User: The target is PTS lactose/cellobiose transporter subunit IIA, from Bacillota: MNIHENAFSIILHSGNARSKTMQALQSAREQQFSEADNLLEEAEKEINVAHKVQTEMIQSNARGEEINLSILLIHAQDHLMTAMLAIDLAKEILLLHKDKVQK

The starting antibody Fv is: VH: QVQLVESGGNVVQPGRSLRLSCTASGFTFSKYNMHWVRQAPDKGLEWVAIILTEDGITFYADSVKGRFTISRDNSKDTLYLQMNSLRAEDTAVYYCAKAKYEGYGDRIMDVWGQGTTVTVSS VL: DIQMTQSPSTLSASVGDRVTITCRASQSIEDYLAWYQQKPGKAPKLLIYKADDLESGVPSRFSGSGSGTEFTLTISGLQPDDFATYYCQQYYNGFTFGQGTKVEIK

Predicted complex (target, then binder):
Amino acid sequence: MNIHENAFSIILHSGNARSKTMQALQSAREQQFSEADNLLEEAEKEINVAHKVQTEMIQSNARGEEINLSILLIHAQDHLMTAMLAIDLAKEILLLHKDKVQK
Amino acid sequence: QVQLVESGGNVVQPGRSLRLSCTASGFTFSKYNMHWVRQAPDKGLEWVAIILTEDGITFYADSVKGRFTISRDNSKDTLYLQMNSLRAEDTAVYYCAKAKYEGYGDRIMDVWGQGTTVTVSS
Amino acid sequence: DIQMTQSPSTLSASVGDRVTITCRASQSIEDYLAWYQQKPGKAPKLLIYKADDLESGVPSRFSGSGSGTEFTLTISGLQPDDFATYYCQQYYNGFTFGQGTKVEIK
Repeated sequence: MNIHENAFSIILHSGNARSKTMQALQSAREQQFSEADNLLEEAEKEINVAHKVQTEMIQSNARGEEINLSILLIHAQDHLMTAMLAIDLAKEILLLHKDKVQK
Repeated sequence: QVQLVESGGNVVQPGRSLRLSCTASGFTFSKYNMHWVRQAPDKGLEWVAIILTEDGITFYADSVKGRFTISRDNSKDTLYLQMNSLRAEDTAVYYCAKAKYEGYGDRIMDVWGQGTTVTVSS
Repeated sequence: DIQMTQSPSTLSASVGDRVTITCRASQSIEDYLAWYQQKPGKAPKLLIYKADDLESGVPSRFSGSGSGTEFTLTISGLQPDDFATYYCQQYYNGFTFGQGTKVEIK
């Protein structure tokens, strides 16, 4: 498995998760809560894929395979972490939107 | 109405350089990831490169890494492929393709151009 | 790299037949798979993405199935317009096409 290819894959999956999350917030502002929920589920799926790729790299290193640290890999970790945080915050923001309408 | 048009294909000798262009219309070019894909005569499809929207990060197939450069000019709605140190095995029809969805994470190729032919022969 | 293997390489069929093309991945790609149709001298056309989602404008006789490592493209009631070469492509990690399946008129 190409370590550079894995870093790029983490960037892409994390990026798609971030995009879906921002779209969910837009749907929430328009009170389209079913669509917002679906978009967050899609974002979670993308994050899970990025996480699996990261986990496989960590497990390969534990088995004695060398990991080439690079700026691209570091950038990939930043994308993954910020996308995970964005999803967590978006879930709270969605709840605020739902509470506002239901009151 | 979404359209991609490749140009710049030519017959060149091994070791030479060539620059391909792909002009886009009918969508907001700057918001979409863009790809190059090639097909050698009577062969299957081979992915070549991607350039992301936003920060312009690029990724290449091993077969072209170090020789080809993908780039874009969002002010001209144009994608480029600079091909250096061309080899006979680079002979192919080159297609550009756009990602289906906006955002730098998408990579499904929903619209393709008609292709431009590159022939590398001595 | 994730390798994609299609079978059969060539398939002969008649109008009205039900045909099935198989694509196998060297490792799990979950549902990150697309199918393309290509006619001679033309660019590929997206048929299916996410293993089973039909692209807008594609006839409903096309369907996809599978997840993980094994996927199928099915054409129910083959039409004259469907004689073409079909490619699968993974986009889970990197971008890899299968070698193609040519569907020919019997």

Where do they meet?

Model: On a largely helical surface. The heavy chain covers target Phe8, Ile11 and Leu12 and reaches His75 and His79, while the light chain meets Ser9, His13, Glu46 and Val49. All structures and binding changes here are computer predictions, with no laboratory measurement. Numbering runs sequentially along each chain, without an antibody numbering scheme.

User: What do light-chain Y92I and F95Y do?

Model: The design ranks level with the start, which remains the baseline. Light-chain Ile92 keeps the tyrosine's contact with target Val49 and backbone hydrogen bond to His13, but loses the bond to Ser9. Light-chain residue 95 goes from grazing target Leu12 to resting against Phe8, possibly compensating.

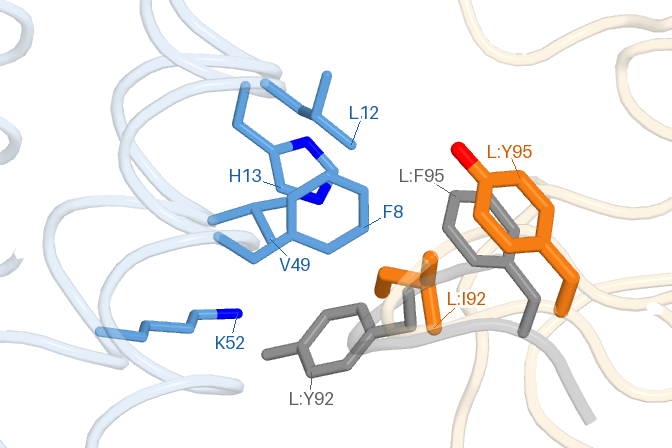
Light-chain Y92I and F95Y near target Phe8, His13 and Val49, with old side chains gray, new ones orange and target residues blue. Dashes in these pictures mark polar contacts in a single prediction; the text goes by what most predictions agree on, which may be fewer bonds.

User: And heavy-chain L52R and F59T with light-chain E30Y and F95Y?

Model: They rank far worse. Originally, heavy-chain Leu52 covers target Leu12, heavy-chain Phe59 covers His4 and Phe8, and light-chain Glu30 pairs with Lys52. The mutant cannot be placed reliably, so its contacts are unknown, but charged and polar replacements plausibly suit that hydrophobic patch poorly.

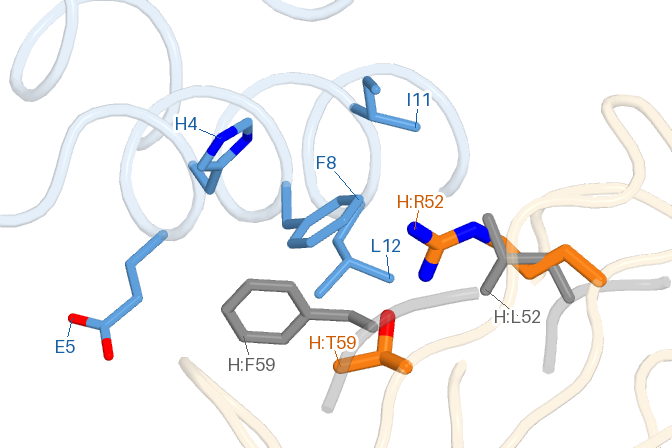
Heavy-chain F59T and L52R beside target His4, Phe8 and Leu12.

User: What about heavy-chain E54V alone?

Model: Predicted binding is essentially unchanged, and the baseline stays. The glutamate's salt bridge to target Arg18 gives way to a faint valine contact with His79. That bridge seems dispensable, though one appearing between light-chain Lys50 and target Glu42 may offset it.

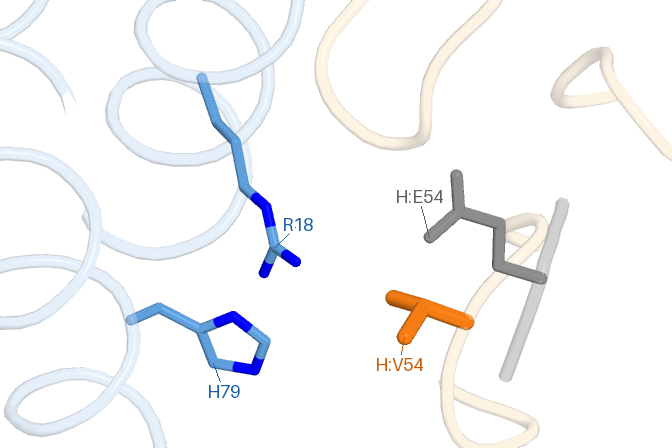
Heavy-chain E54V near target Arg18 and His79.

User: How do heavy-chain D55E and D106L fare?

Model: They are predicted to diminish binding. Heavy-chain Asp55 hydrogen-bonds to target His75 and Asp106 brushes Asn16, whereas neither replacement holds a contact. Heavy-chain Tyr104 also loses its bond to target His79. The lost bonds may explain the decline, but neither mutation is isolated.

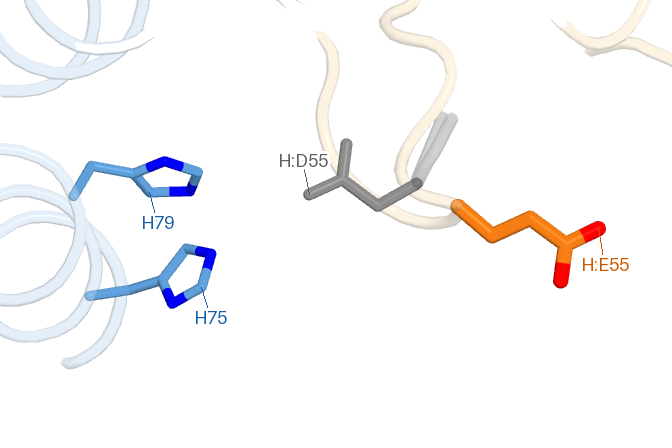
Heavy-chain D55E near target His75 and His79.

User: Heavy-chain I57T with light-chain N93S?

Model: The ranking holds steady, so neither is kept. Heavy-chain residue 57 only skims target Leu72 and His75 either way. In the light-chain CDR3 loop, residue 93 trades target Ser9 for Met1, apparently an even exchange.

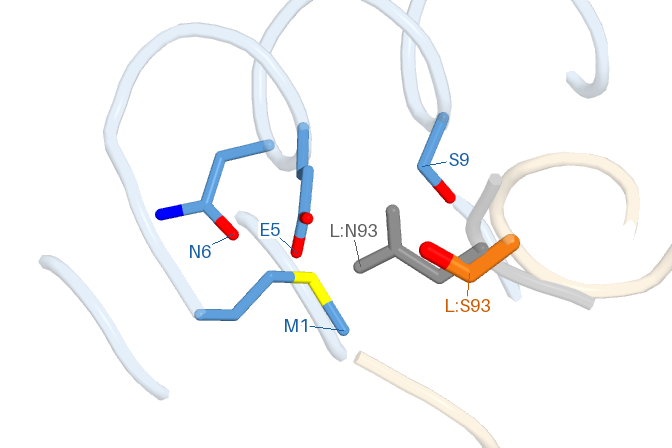
Light-chain N93S near target Met1 and Ser9.

User: What happens with heavy-chain Y104H and R107S plus light-chain Y32V and Y92N?

Model: The modelled interface deteriorates sharply, leaving no trustworthy arrangement to inspect. In the baseline, heavy-chain Tyr104 lies over target Ile11, Gly15 and His79, and the other three residues surround His13. Shrinking them together probably removes too much contact surface.

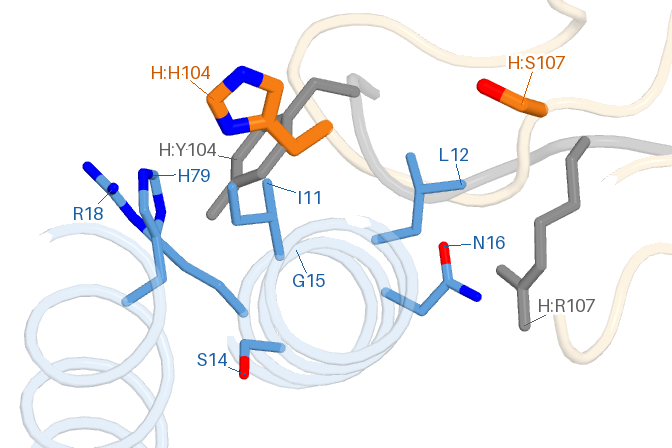
Heavy-chain Y104H and R107S near target Ile11, Leu12, Gly15 and His79.

User: And light-chain Y32S with Y91Q?

Model: This design comes out behind in the prediction. Light-chain Tyr32, in CDR1, spans target His13, Lys45, Glu46 and Val49 and hydrogen-bonds to Glu46, while serine keeps none of this. Light-chain residue 91 stays marginal, so the missing Tyr32 ring is the likelier cause.

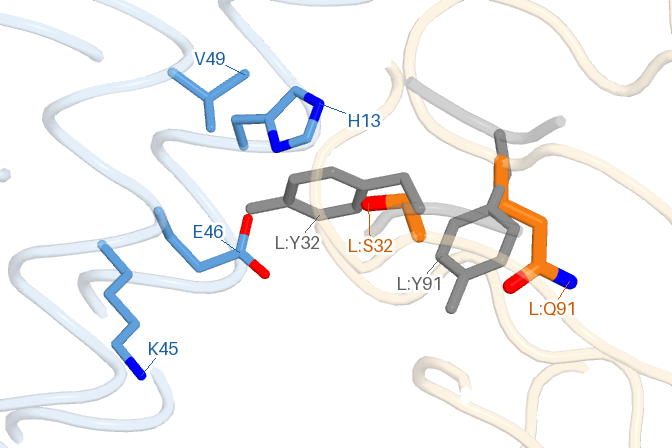
Light-chain Y32S and Y91Q near target His13, Lys45, Glu46 and Val49.

User: What about heavy-chain D55E with light-chain N93K?

Model: They are predicted to boost binding and become the baseline. Light-chain Lys93 retains the asparagine's contact with target Ser9, reaches Glu5 and hydrogen-bonds to Asn6. Heavy-chain Glu55 again lets go of target His75, but neighbouring Glu54 now bonds to His75 and His79. A long, positive side chain near an acidic residue is a plausible benefit, though the lysine is not tested alone.

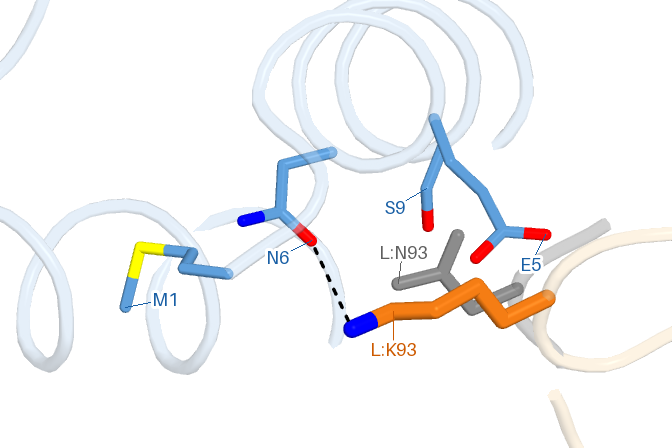
Light-chain N93K beside target Glu5, Asn6 and Ser9.

User: What does heavy-chain I57L do?

Model: It ranks better and joins the baseline. This CDR2 residue shifts from target Phe8 to Ile11. Heavy-chain Glu54 releases the target histidines, Glu55 bonds to His75, and the Asp106 backbone bonds to Asn16. Since the two side chains are equally large, leucine's different branching probably fits better.

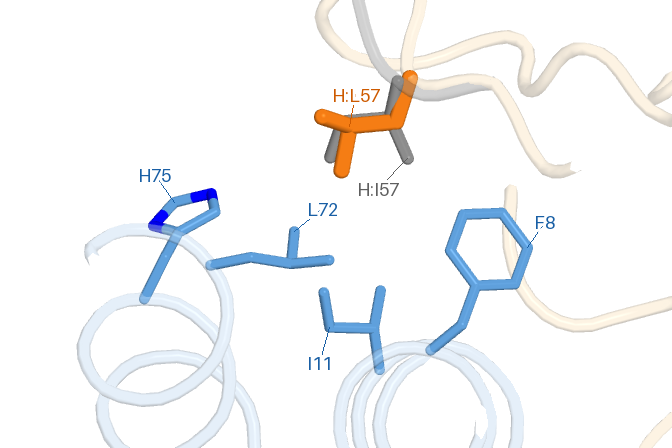
Heavy-chain I57L near target Phe8 and Ile11.

User: Heavy-chain N33R and G103S?

Model: The pair falls far behind in the prediction. Heavy-chain Arg33 presses against target Leu12, which asparagine only grazes, and Ser103 loses glycine's slight touch on Ser19. Heavy-chain Phe59 leaves target His4, and Tyr104 leaves Ile11. A bulky charge on the hydrophobic patch may displace them, although losing glycine's flexibility could also matter.

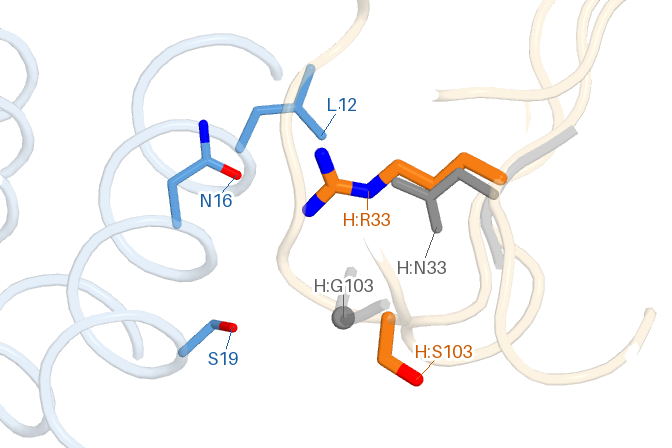
Heavy-chain N33R and G103S near target Leu12, Asn16 and Ser19.

User: How about heavy-chain E102D and Y104L?

Model: The ranking hardly moves, and the baseline stands. Heavy-chain residue 102 remains peripheral, near target Ser19. Heavy-chain Leu104 keeps target Gly15 but gives up Ile11 and the His79 hydrogen bond. Heavy-chain Glu55 bonds to that histidine instead, perhaps making up the loss.

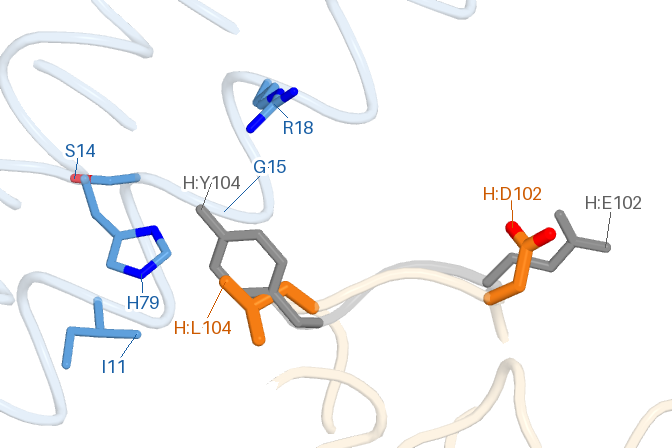
Heavy-chain Y104L and E102D near target Ile11, Gly15 and His79.

User: And light-chain D53E?

Model: Predicted binding stays about the same, so it is not adopted here. Neither acid makes lasting contact with the target from this CDR2 position.

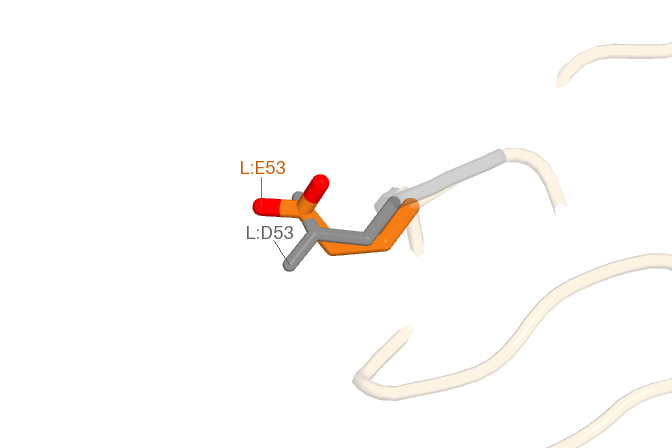
Light-chain D53E, with no target residue close enough to draw.

User: What about heavy-chain I50V, E102S and R107Q with light-chain D53E?

Model: The modelled interface improves, and all four enter the baseline. Heavy-chain Val50 still touches target Phe8, Ser102 drops a faint Ser19 contact, and Gln107 keeps Leu12 without arginine's bond to His13. Heavy-chain Tyr104 gains target Leu12, while Glu55 takes over its His79 bond. Smaller side chains may let the loops settle closer. Light-chain D53E, neutral alone and still out of contact, probably contributes little.

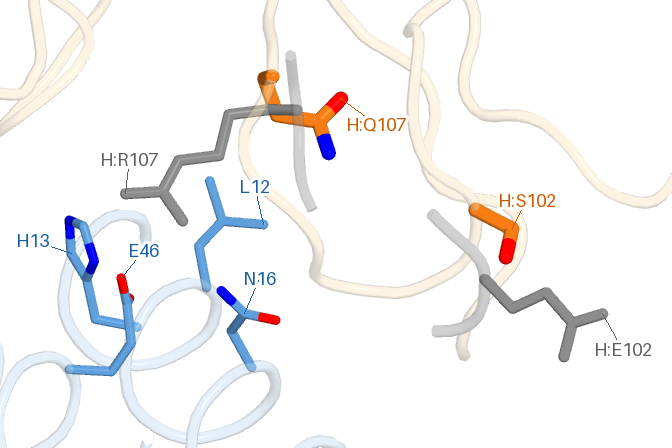
Heavy-chain R107Q and E102S near target Leu12, His13 and Asn16.

User: Heavy-chain F59I and Y104S with light-chain Y91S and Y92V?

Model: Predicted binding diminishes greatly. Heavy-chain Ile59 loses target His4, and Ser104 retains only Gly15 from the tyrosine's broad footprint. Light-chain Val92 loses target Val49 and the Ser9 bond, while residue 91 remains marginal. Removing so many aromatic rings probably leaves the helices poorly covered.

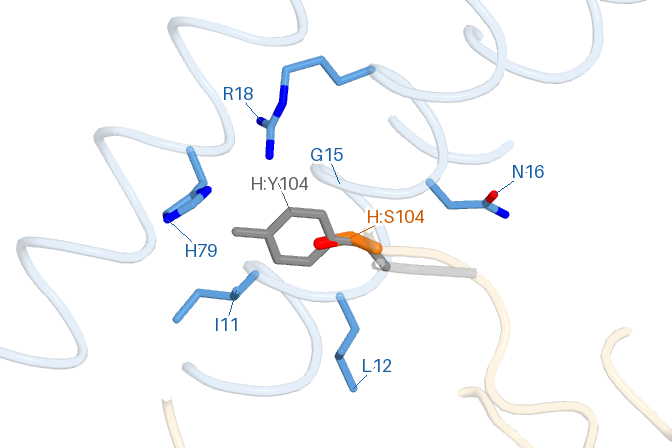
Heavy-chain Y104S near target Ile11, Leu12, Gly15 and His79.

User: And heavy-chain L52F and L57I with light-chain Y91R and G94E?

Model: That design ranks far worse. Heavy-chain Phe52 keeps leucine's contacts with target Phe8 and Leu12, but Ile57 leaves Ile11 for Leu72, reversing a favorable mutation. Light-chain Arg91 loses a faint contact with target His13, and Glu94 puts a negative charge beside Glu5. Repulsion and disturbed packing may both contribute.

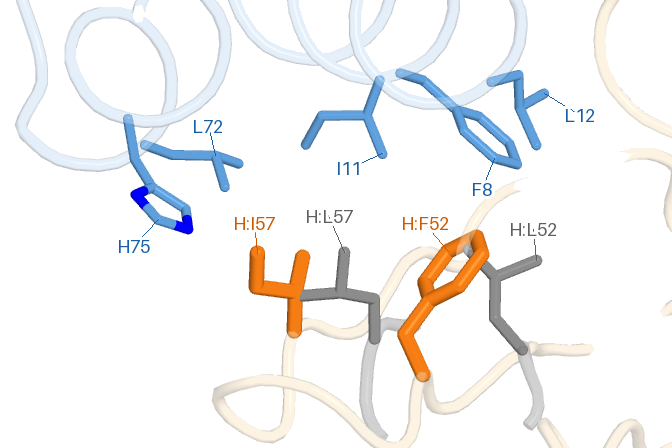
Heavy-chain L52F and L57I near target Phe8, Ile11, Leu12 and Leu72.

User: Which design is best overall?

Model: The one carrying heavy-chain I50V, D55E, I57L, E102S and R107Q with light-chain D53E and N93K. It ranks far above the start, with a confidently predicted interface: VH: QVQLVESGGNVVQPGRSLRLSCTASGFTFSKYNMHWVRQAPDKGLEWVAVILTEEGLTFYADSVKGRFTISRDNSKDTLYLQMNSLRAEDTAVYYCAKAKYSGYGDQIMDVWGQGTTVTVSS VL: DIQMTQSPSTLSASVGDRVTITCRASQSIEDYLAWYQQKPGKAPKLLIYKADELESGVPSRFSGSGSGTEFTLTISGLQPDDFATYYCQQYYKGFTFGQGTKVEIK

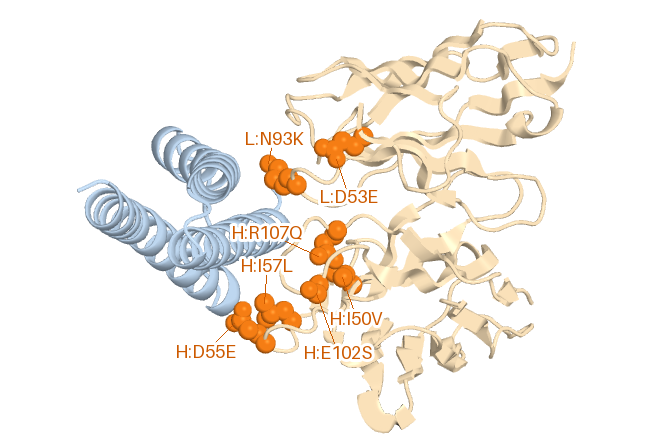
The final complex, with the target pale blue, the binder pale orange and side chains that differ from the start as orange spheres.

User: What does this target want from a binder?

Model: The predictions favor hydrophobic cover over target Phe8, Ile11 and Leu12, supplied by heavy-chain Val50, Leu52, Leu57, Phe59 and Tyr104 and light-chain Phe95. Leucine outranks isoleucine at heavy-chain 57, and appears tolerable at 104. Light-chain Tyr32 and Tyr92 cover target His13 and Val49, though isoleucine seems acceptable at 92.

Around that core, the favored design has matched polar partners: heavy-chain Glu55 for target His75 and His79, light-chain Glu30 for Lys52, and light-chain Lys93 for Asn6 and Glu56. On the evidence of combined mutations, the predictions argue against arginine near target Leu12, an added acid beside Glu5, and shrinking several contacting aromatic residues at once.